User: What surface does this 64-residue minibinder cover on its target, a sacsin N-terminal ATP-binding-like domain-containing protein from Burkholderiales?

Target: MASNYEGICEENRESYGTKGAQKSGKLAAGLYDDRTHFIFELLQNAEDALGRRGDWHGSRKVAFTLKPTRLTLSHFGKPFDEADVRSVCDIAESTKNESSIGRFGLGFKSVYTVTDLPEIHSGDEDFAIENYVFPKRLERSARAANETQIILPLKPGDTSAAQDITAGFRHLGPGALLFLRHIDEINWSVEGGASGFYLRTPPKRSDPMSSSSR

Starting binder: MNIQFFKIDADTFEKAKEDLEEIIEKIEKNEDTDGVIYFEVDEKDPEAQEIKEEVRELLRKLLR

The two are predicted to dock like this:
């Protein structure tokens, strides 16, 4: 069952006000001089979501698809619940910058370097985030079972964003996967352009069996 | 820990397969190797997407 987006909006309006939310969002966006840093933050969020699955035998891939006006991230980690919705809609100031804060912390706010209106489609949740803190209901996206989609419409008039993001994919390097325990593949594609993948070699042969049917 | 980055630089499936076989052999020789394999293609090459997916599928089978 989807979260009560209207209720969350009411709570956040009472707690933060519209002007306070806008000021805090602008400050959070300004913390990230490297506009492609959000790629690592989204990878970390997907990693944590995969870590929250107990016995997961499905895909451990994170896929980025860049189109002319939007970037979509897809993964199969544990779907969003209400705590996750509240976490991505929290003001950076209210998170107190402590590691014990909600699952998304300050890192998710880095997406605002490339978008003004992120969308999240995960489990029963389908919403956009208005003004950094207000979840607004969207129609359910077409997606596979257990798929999470994070959609970042690129800021209008930002003619360098797609190019910068593509360079970011190429410059992830081996560090993108070597510090992650649950993600085993990063796939990226640019519509009408290049595409590639990073694939982790197995950490050790613990006799994984060529198949589970053995 | 031995960390390695393997970049496949090939414009045909046959060349990619040769590079892949060398990479797999190196990994098999050093069981303590932790690594990342990278491959990319440019859409200008009309076969490029097929080559990428074939290489990816072969890697997934061999590294399983």
């Amino acid at each position: 069952m989807a979260s009560n987006y209207e209720g969350i909006c009411e709570e956040n309006r009472e707690s933060y006000g519209t002007k306070g939310a806008q000021k805090s969002g602008k400050l959070a966006a300004g913390l990230y001089d490297d506009r492609t840093h959000f790629i690592f933050e989204l990878l970390q969020n997907a990693e944590d979501a995969l870590g929250r699955r107990g016995d997961w035998h499905g895909s451990r891939k994170v896929a980025f698809t860049l189109k002319p006006t939007r970037l979509t991230l897809s993964h199969f980690g544990k779907p969003f619940d209400e705590a996750d919705v509240r976490s991505v809609c929290d003001i950076a100031e209210s998170t107190k910058n402590e590691s014990s804060i909600g699952r998304f912390g300050l890192g998710f706010k880095s997406v605002y370097t490339v978008t003004d209106l992120p969308e999240i489609h995960s489990g029963d949740e389908d919403f956009a985030i208005e003004n950094y803190v207000f979840p607004k209901r969207l129609e359910r996206s077409a997606r596979a079972a257990n798929e999470t989609q994070i959609i970042l419409p690129l800021k209008p008039g930002d003619t360098s964003a797609a190019q910068d993001i593509t360079a970011g994919f190429r410059h992830l390097g081996p560090g993108a996967l070597l510090f992650l325990r649950h993600i085993d593949e990063i796939n990226w594609s640019v519509e009408g352009g290049a595409s590639g993948f990073y694939l982790r070699t197995p950490p050790k042969r613990s006799d994984p069996m060529s198949s589970s049917s053995r | 820990m031995n960390i390695q980055f393997f970049k496949i630089d090939a414009d045909t499936f046959e060349k990619a397969k040769e590079d892949l076989e060398e990479i797999i052999e190196k990994i098999e020789k050093n069981e303590d190797t932790d690594g990342v394999i990278y491959f990319e293609v440019d859409e200008k090459d009309p076969e490029a997407q097929e080559i990428k997916e074939e290489v990816r599928e072969l890697l997934r089978k061999l590294l399983r």

Advisor: It covers the target strand running from Gly193 to Thr201 and the residues around it. The binder's second strand pairs with that strand, and its second helix lies alongside. All structures and outcomes here are computed, not measured.

User: The starting binder is our baseline. Its Ile37 pairs backbones with target Leu199 and touches Thr201, while its Glu40 forms a salt bridge with target Arg170 and touches Trp188. How does predicted affinity change with I37K and E40M?

Advisor: Predicted affinity falls sharply, and no reliable pose emerges. Adding charge at a packed position or removing the salt bridge could each be responsible.

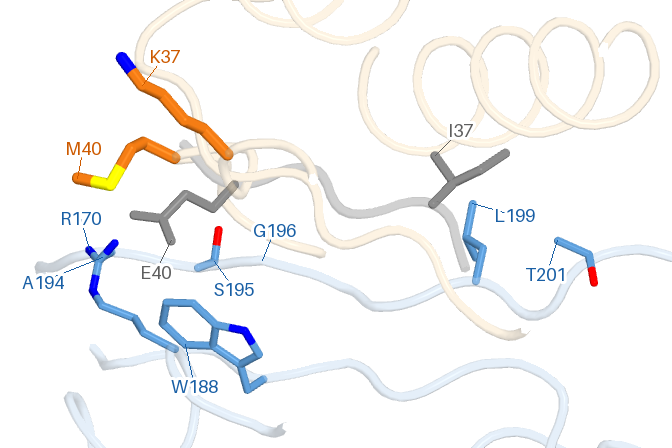
I37K and E40M near target Arg170, Trp188, Leu199 and Thr201, with old side chains gray, new ones orange and target residues blue. These views use one predicted model apiece and draw its polar contacts as dashes; a bond that most other predictions lack is treated as absent in the text.

User: Binder Val36 nestles against target Pro174, Leu177, Leu178 and Tyr198. Imagine V36H together with I37M, next door on the paired strand. How would affinity compare?

Advisor: It is predicted to be far lower, with the binder's placement uncertain. Histidine may be too bulky and polar here, though methionine could share the blame.

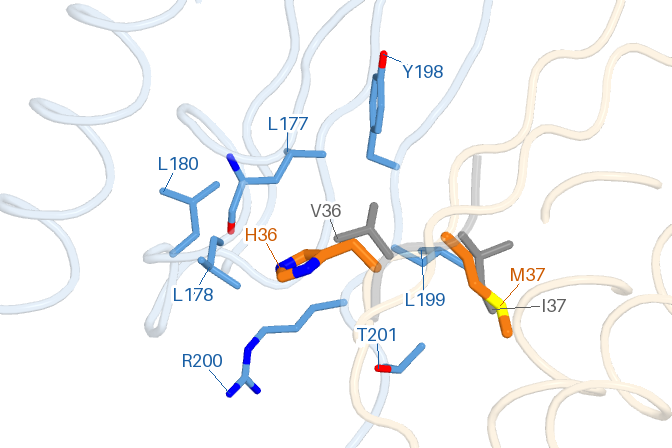
V36H and I37M near target Leu177, Leu178, Tyr198 and Thr201.

User: Binder Phe39 packs and pairs backbones with target Phe197, while binder Asp42 grazes Gly193 and Ala194. Do F39Y and D42V hurt or help?

Advisor: Neither, in the prediction, so the baseline stays. Tyrosine keeps the Phe197 contacts, probably because it retains the ring, and valine only brushes target Arg170 and Ala194.

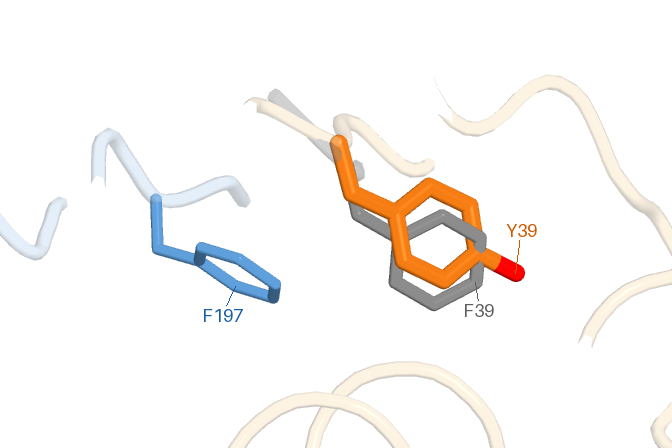
F39Y beside target Phe197.

User: What's the verdict on I37G alone, at the position facing target Leu199 and Thr201?

Advisor: Strongly unfavorable: much weaker predicted binding, without a dependable pose. Glycine removes the packing side chain and loosens the backbone. Isoleucine's branched shape favors strands, which may explain why the lysine and methionine designs also suffer.

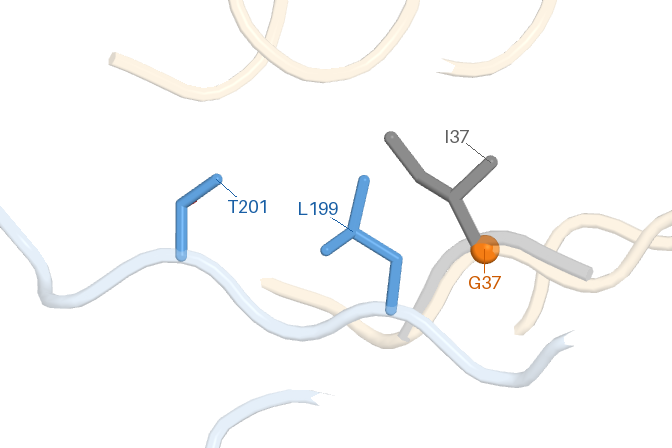
I37G beside target Leu199 and Thr201.

User: Binder Lys52 hydrogen-bonds to target Ser195 and lies against Phe197. Describe the effect of K52T with V36N, in the nonpolar patch around target Leu177.

Advisor: Predicted affinity drops steeply, and the pose is unresolved. Burying asparagine's amide is probably costly, but the shorter side chain at 52 may contribute.

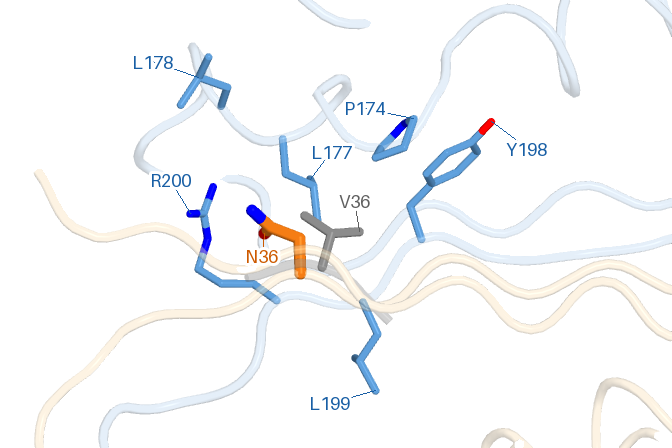
V36N among target Pro174, Leu177, Leu178 and Tyr198.

User: Suppose those same positions, with the same starting contacts, take V36Q and K52R instead. How does that compare?

Advisor: Predicted affinity is far below the baseline, again with no trustworthy pose. Arginine preserves the positive charge, so suspicion falls on the polar glutamine, although its effect isn't isolated.

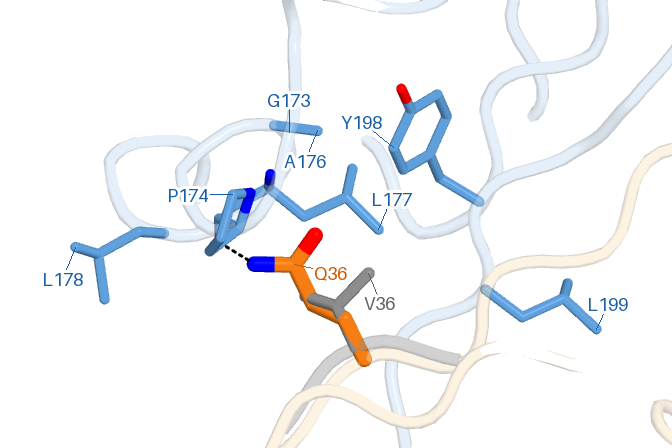
V36Q among target Pro174, Leu177, Leu178 and Tyr198.

User: In the binder's loops, Glu31 forms a salt bridge with target Arg205, and Glu43 packs and pairs backbones with target Gly193. Do E31S and E43D help or hurt?

Advisor: Neither is the predicted answer for the pair, and the baseline stands. Serine makes a backbone hydrogen bond with target Lys204, while aspartate touches Gly193 without the backbone bond. The Arg205 salt bridge seems dispensable.

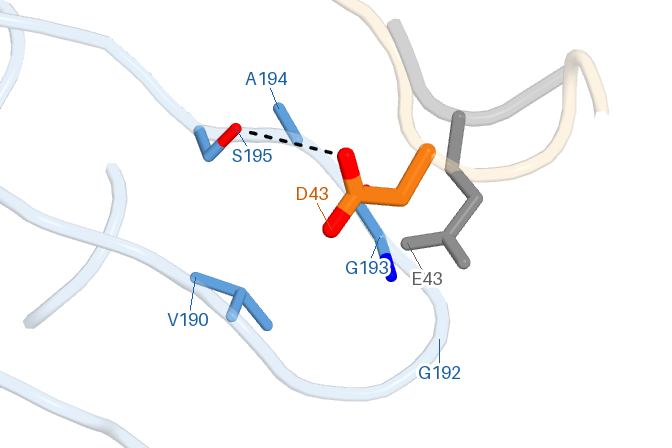
E43D near target Gly193 and Ala194.

User: What's the verdict on V36E alone, where valine meets target Pro174, Leu177, Leu178 and Tyr198?

Advisor: Unfavorable: predicted binding weakens, and the model cannot place the binder confidently. This patch probably offers too little compensation for stripping water from a carboxylate.

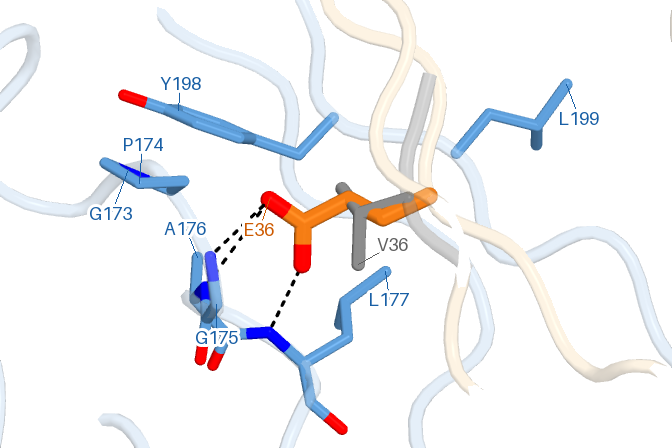
V36E near target Pro174, Leu177 and Tyr198.

User: How does predicted affinity respond to F39L, replacing the ring that rests on target Phe197?

Advisor: It holds steady, leaving the baseline unchanged. Leucine keeps both the backbone bond and the packing. With tyrosine also tolerated, a sizable hydrophobic side chain appears sufficient, aromatic or not.

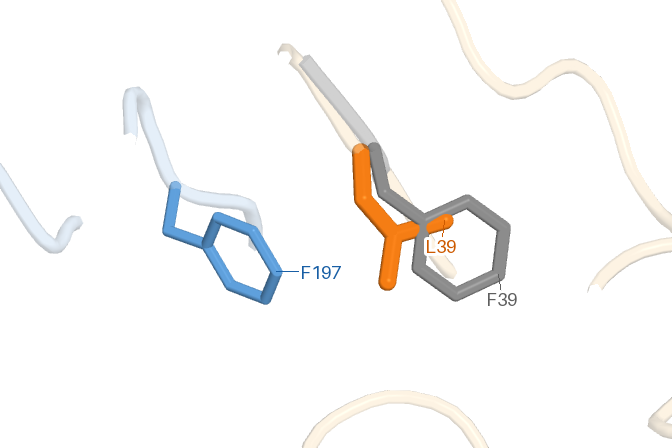
F39L beside target Phe197.

User: Imagine only V36I, in the patch formed by target Pro174, Leu177, Leu178 and Tyr198. How would affinity compare?

Advisor: It is predicted to be lower. Isoleucine keeps Pro174 and Leu177 but loses Leu178 and Tyr198. Even an extra methylene seems to disturb the fit, so size probably matters as well as polarity.

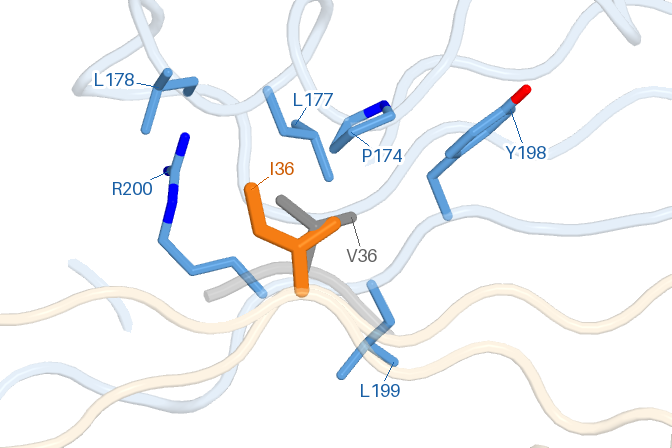
V36I among target Pro174, Leu177, Leu178 and Tyr198.

User: Binder Val41 pairs backbones with target Ser195. Does V41A hurt or help?

Advisor: It helps predicted binding, and this design becomes the baseline. Alanine keeps that bond. Farther along, binder Thr33 and Gly35 gain hydrogen bonds to target Thr201 and Arg200, and binder Asp34 reaches Pro203, though binder Lys52 loses its Ser195 bond. A smaller side chain may let the strand settle differently.

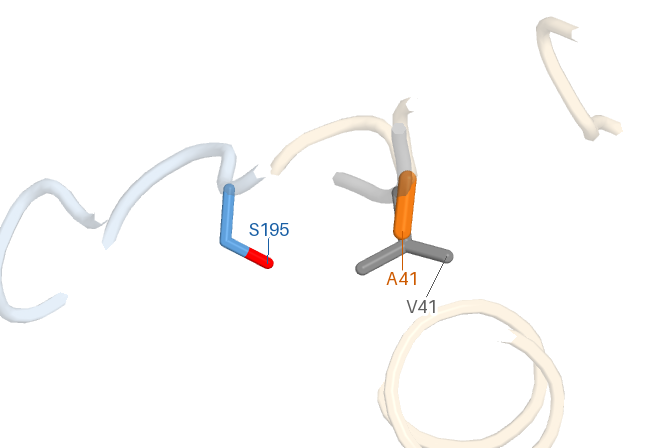
V41A beside target Ser195.

User: Binder Asp34 now touches target Pro203 and forms a salt bridge with Arg200. What's the verdict on D34W?

Advisor: Strongly unfavorable: far weaker predicted binding. Tryptophan spreads over target Arg200 through Pro203, but the salt bridge disappears, along with the newly gained hydrogen bonds. Added bulk apparently cannot substitute for a short, well-placed acid.

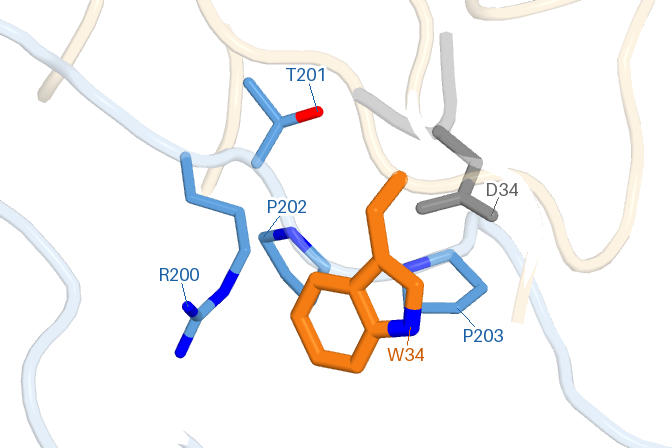
D34W near target Arg200, Thr201, Pro202 and Pro203.

User: On the binder's second helix, Arg56 forms a salt bridge with target Glu185, packs against Phe197 and sits near the target's like-charged Lys61. Describe the effect of R56K.

Advisor: Predicted affinity falls sharply. Lysine keeps the salt bridge and packing, and even hydrogen-bonds to target Asn187, so local contacts don't explain the drop. More distant contacts from binder residues 33 to 35 are lost.

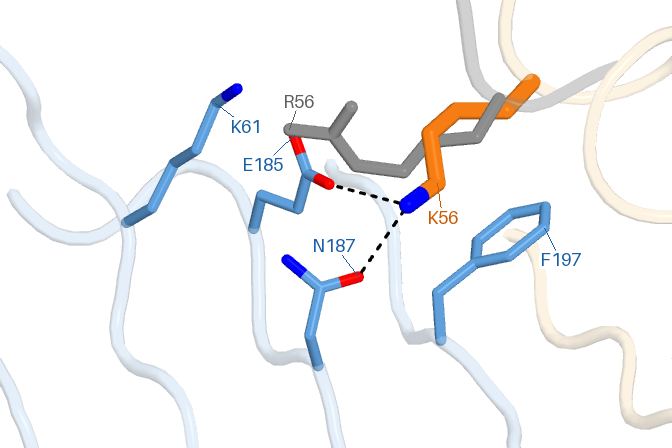
R56K near target Lys61, Glu185, Asn187 and Phe197.

User: Binder Asp34 meets target Arg200 and Pro203, and binder Glu43 rests on Gly193. How would a version with D34E and E43A compare?

Advisor: Its predicted affinity is much lower. Alanine still touches Gly193, but glutamate loses the salt bridge and merely skims target Thr201. That suggests reach matters as well as charge at 34, though either replacement could contribute.

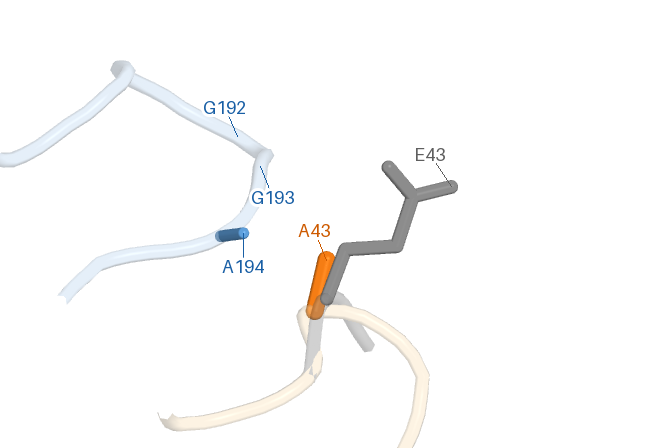
E43A near target Gly192, Gly193 and Ala194.

User: In this baseline, binder Ile3 touches target Pro174, and binder Glu31 just grazes Lys204. Do I3W and E31P hurt or help?

Advisor: Together they help predicted binding, and both enter the baseline. Tryptophan lies against target Leu178, while proline has no persistent target contact. The ring may cover the nonpolar patch better, or proline may stiffen its loop. The hydrogen bonds gained with V41A vanish, so those cannot be essential.

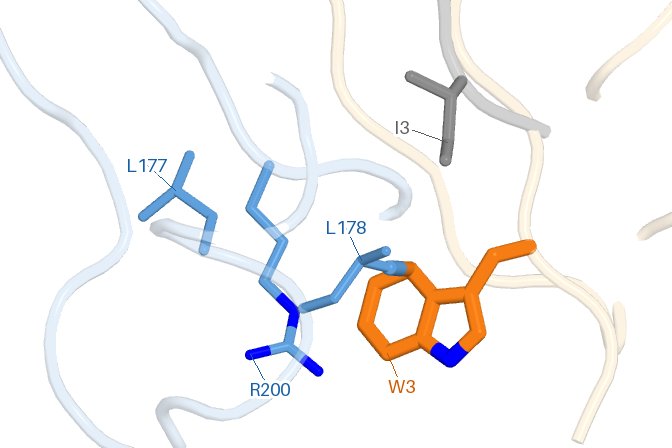
I3W near target Leu177, Leu178 and Arg200, with the old binder laid onto the new pose.

User: Binder Trp3 sits on target Leu178, and binder Leu62 has no lasting target contact. What's the verdict on W3F with L62F?

Advisor: Favorable: stronger predicted binding, and both are carried forward. Phe3 reaches target Pro174 as well as Leu178, Phe62 meets target Lys204, and binder Leu63 picks up Leu199. Broader packing at the edges is a plausible reason, but the credit can't be divided.

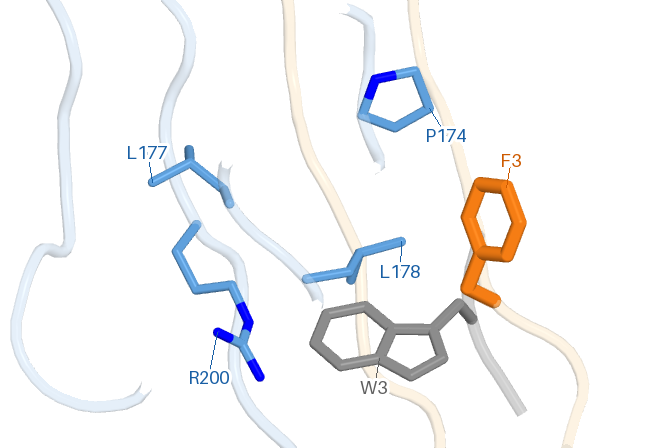
W3F near target Pro174, Leu177 and Leu178.

User: Binder Gly35 hydrogen-bonds through its backbone to target Thr201, and binder Val55 hardly reaches Phe197. How does predicted affinity change with G35V and V55L?

Advisor: It falls steeply. Valine keeps those bonds and adds packing with Thr201, and leucine reaches Phe197. However, binder Ile27, Pro31 and Asp34 lose contacts with target Thr201, Lys204 and Pro203, respectively. A side chain at 35 may crowd that region, though V55L isn't cleared.

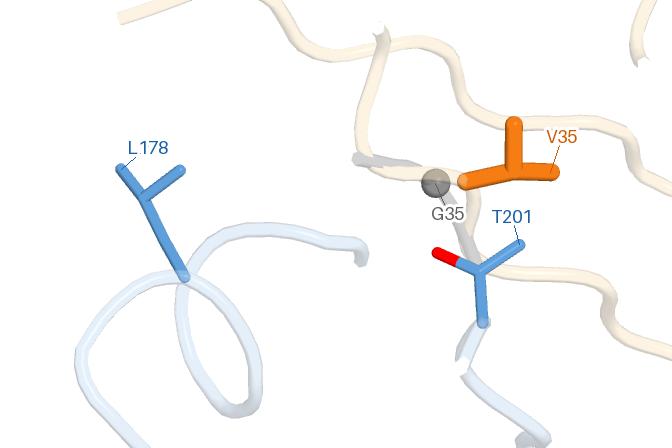
G35V near target Leu178 and Thr201.

User: Binder Met1 makes no stable target contact, and binder Val36 still meets target Pro174, Leu177, Leu178 and Tyr198. Imagine M1L with V36I. How would affinity compare?

Advisor: It is predicted to be lower than the baseline. Leucine reaches Leu178, but isoleucine again loses Tyr198. Given its earlier result alone, V36I is the likelier cause.

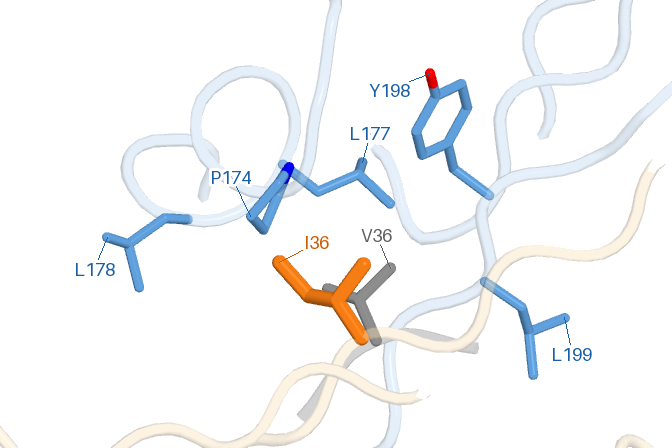
V36I beside target Pro174, Leu177, Leu178 and Tyr198.

User: Which design is best overall?

Advisor: The one carrying I3F, E31P, V41A and L62F. It is predicted to bind far better than the start, with a confidently modelled interface.

Final binder: MNFQFFKIDADTFEKAKEDLEEIIEKIEKNPDTDGVIYFEADEKDPEAQEIKEEVRELLRKFLR

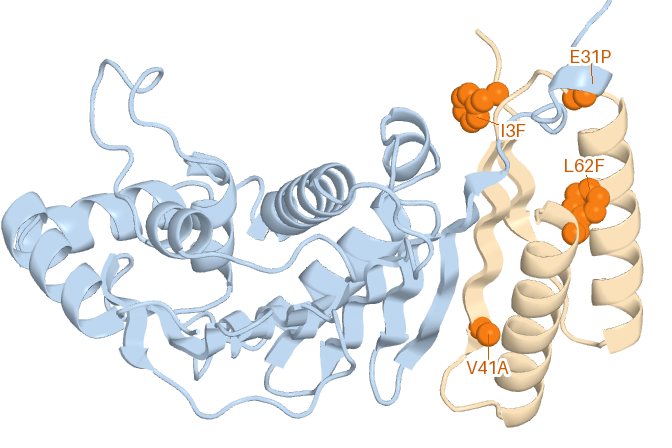
The final complex, with the target pale blue, the binder pale orange and side chains differing from the start as orange spheres.

User: What does this target want from a binder?

Advisor: The predictions favor a strand whose backbone at binder positions 35, 37, 39 and 41 pairs with target Thr201, Leu199, Phe197 and Ser195. Along it, they favor glycine at 35, isoleucine at 37, a sizable hydrophobic residue at 39 and alanine at 41. Valine at 36 best fits the patch of target Pro174, Leu177, Leu178 and Tyr198.

Around that strand, they favor aspartate at 34 facing target Arg200 and arginine at 56 facing Glu185. The best design also keeps salt bridges from binder Glu40 to target Arg170 and from binder Arg60 to Asp184 and Glu185. Phenylalanines at 3 and 62 and proline at 31 look useful, though each arrives in a paired change.

The predictions argue against polar or larger residues at 36, glycine at 37, longer side chains at 34 and lysine at 56. Here, neither a conservative replacement nor an added contact guarantees better predicted binding.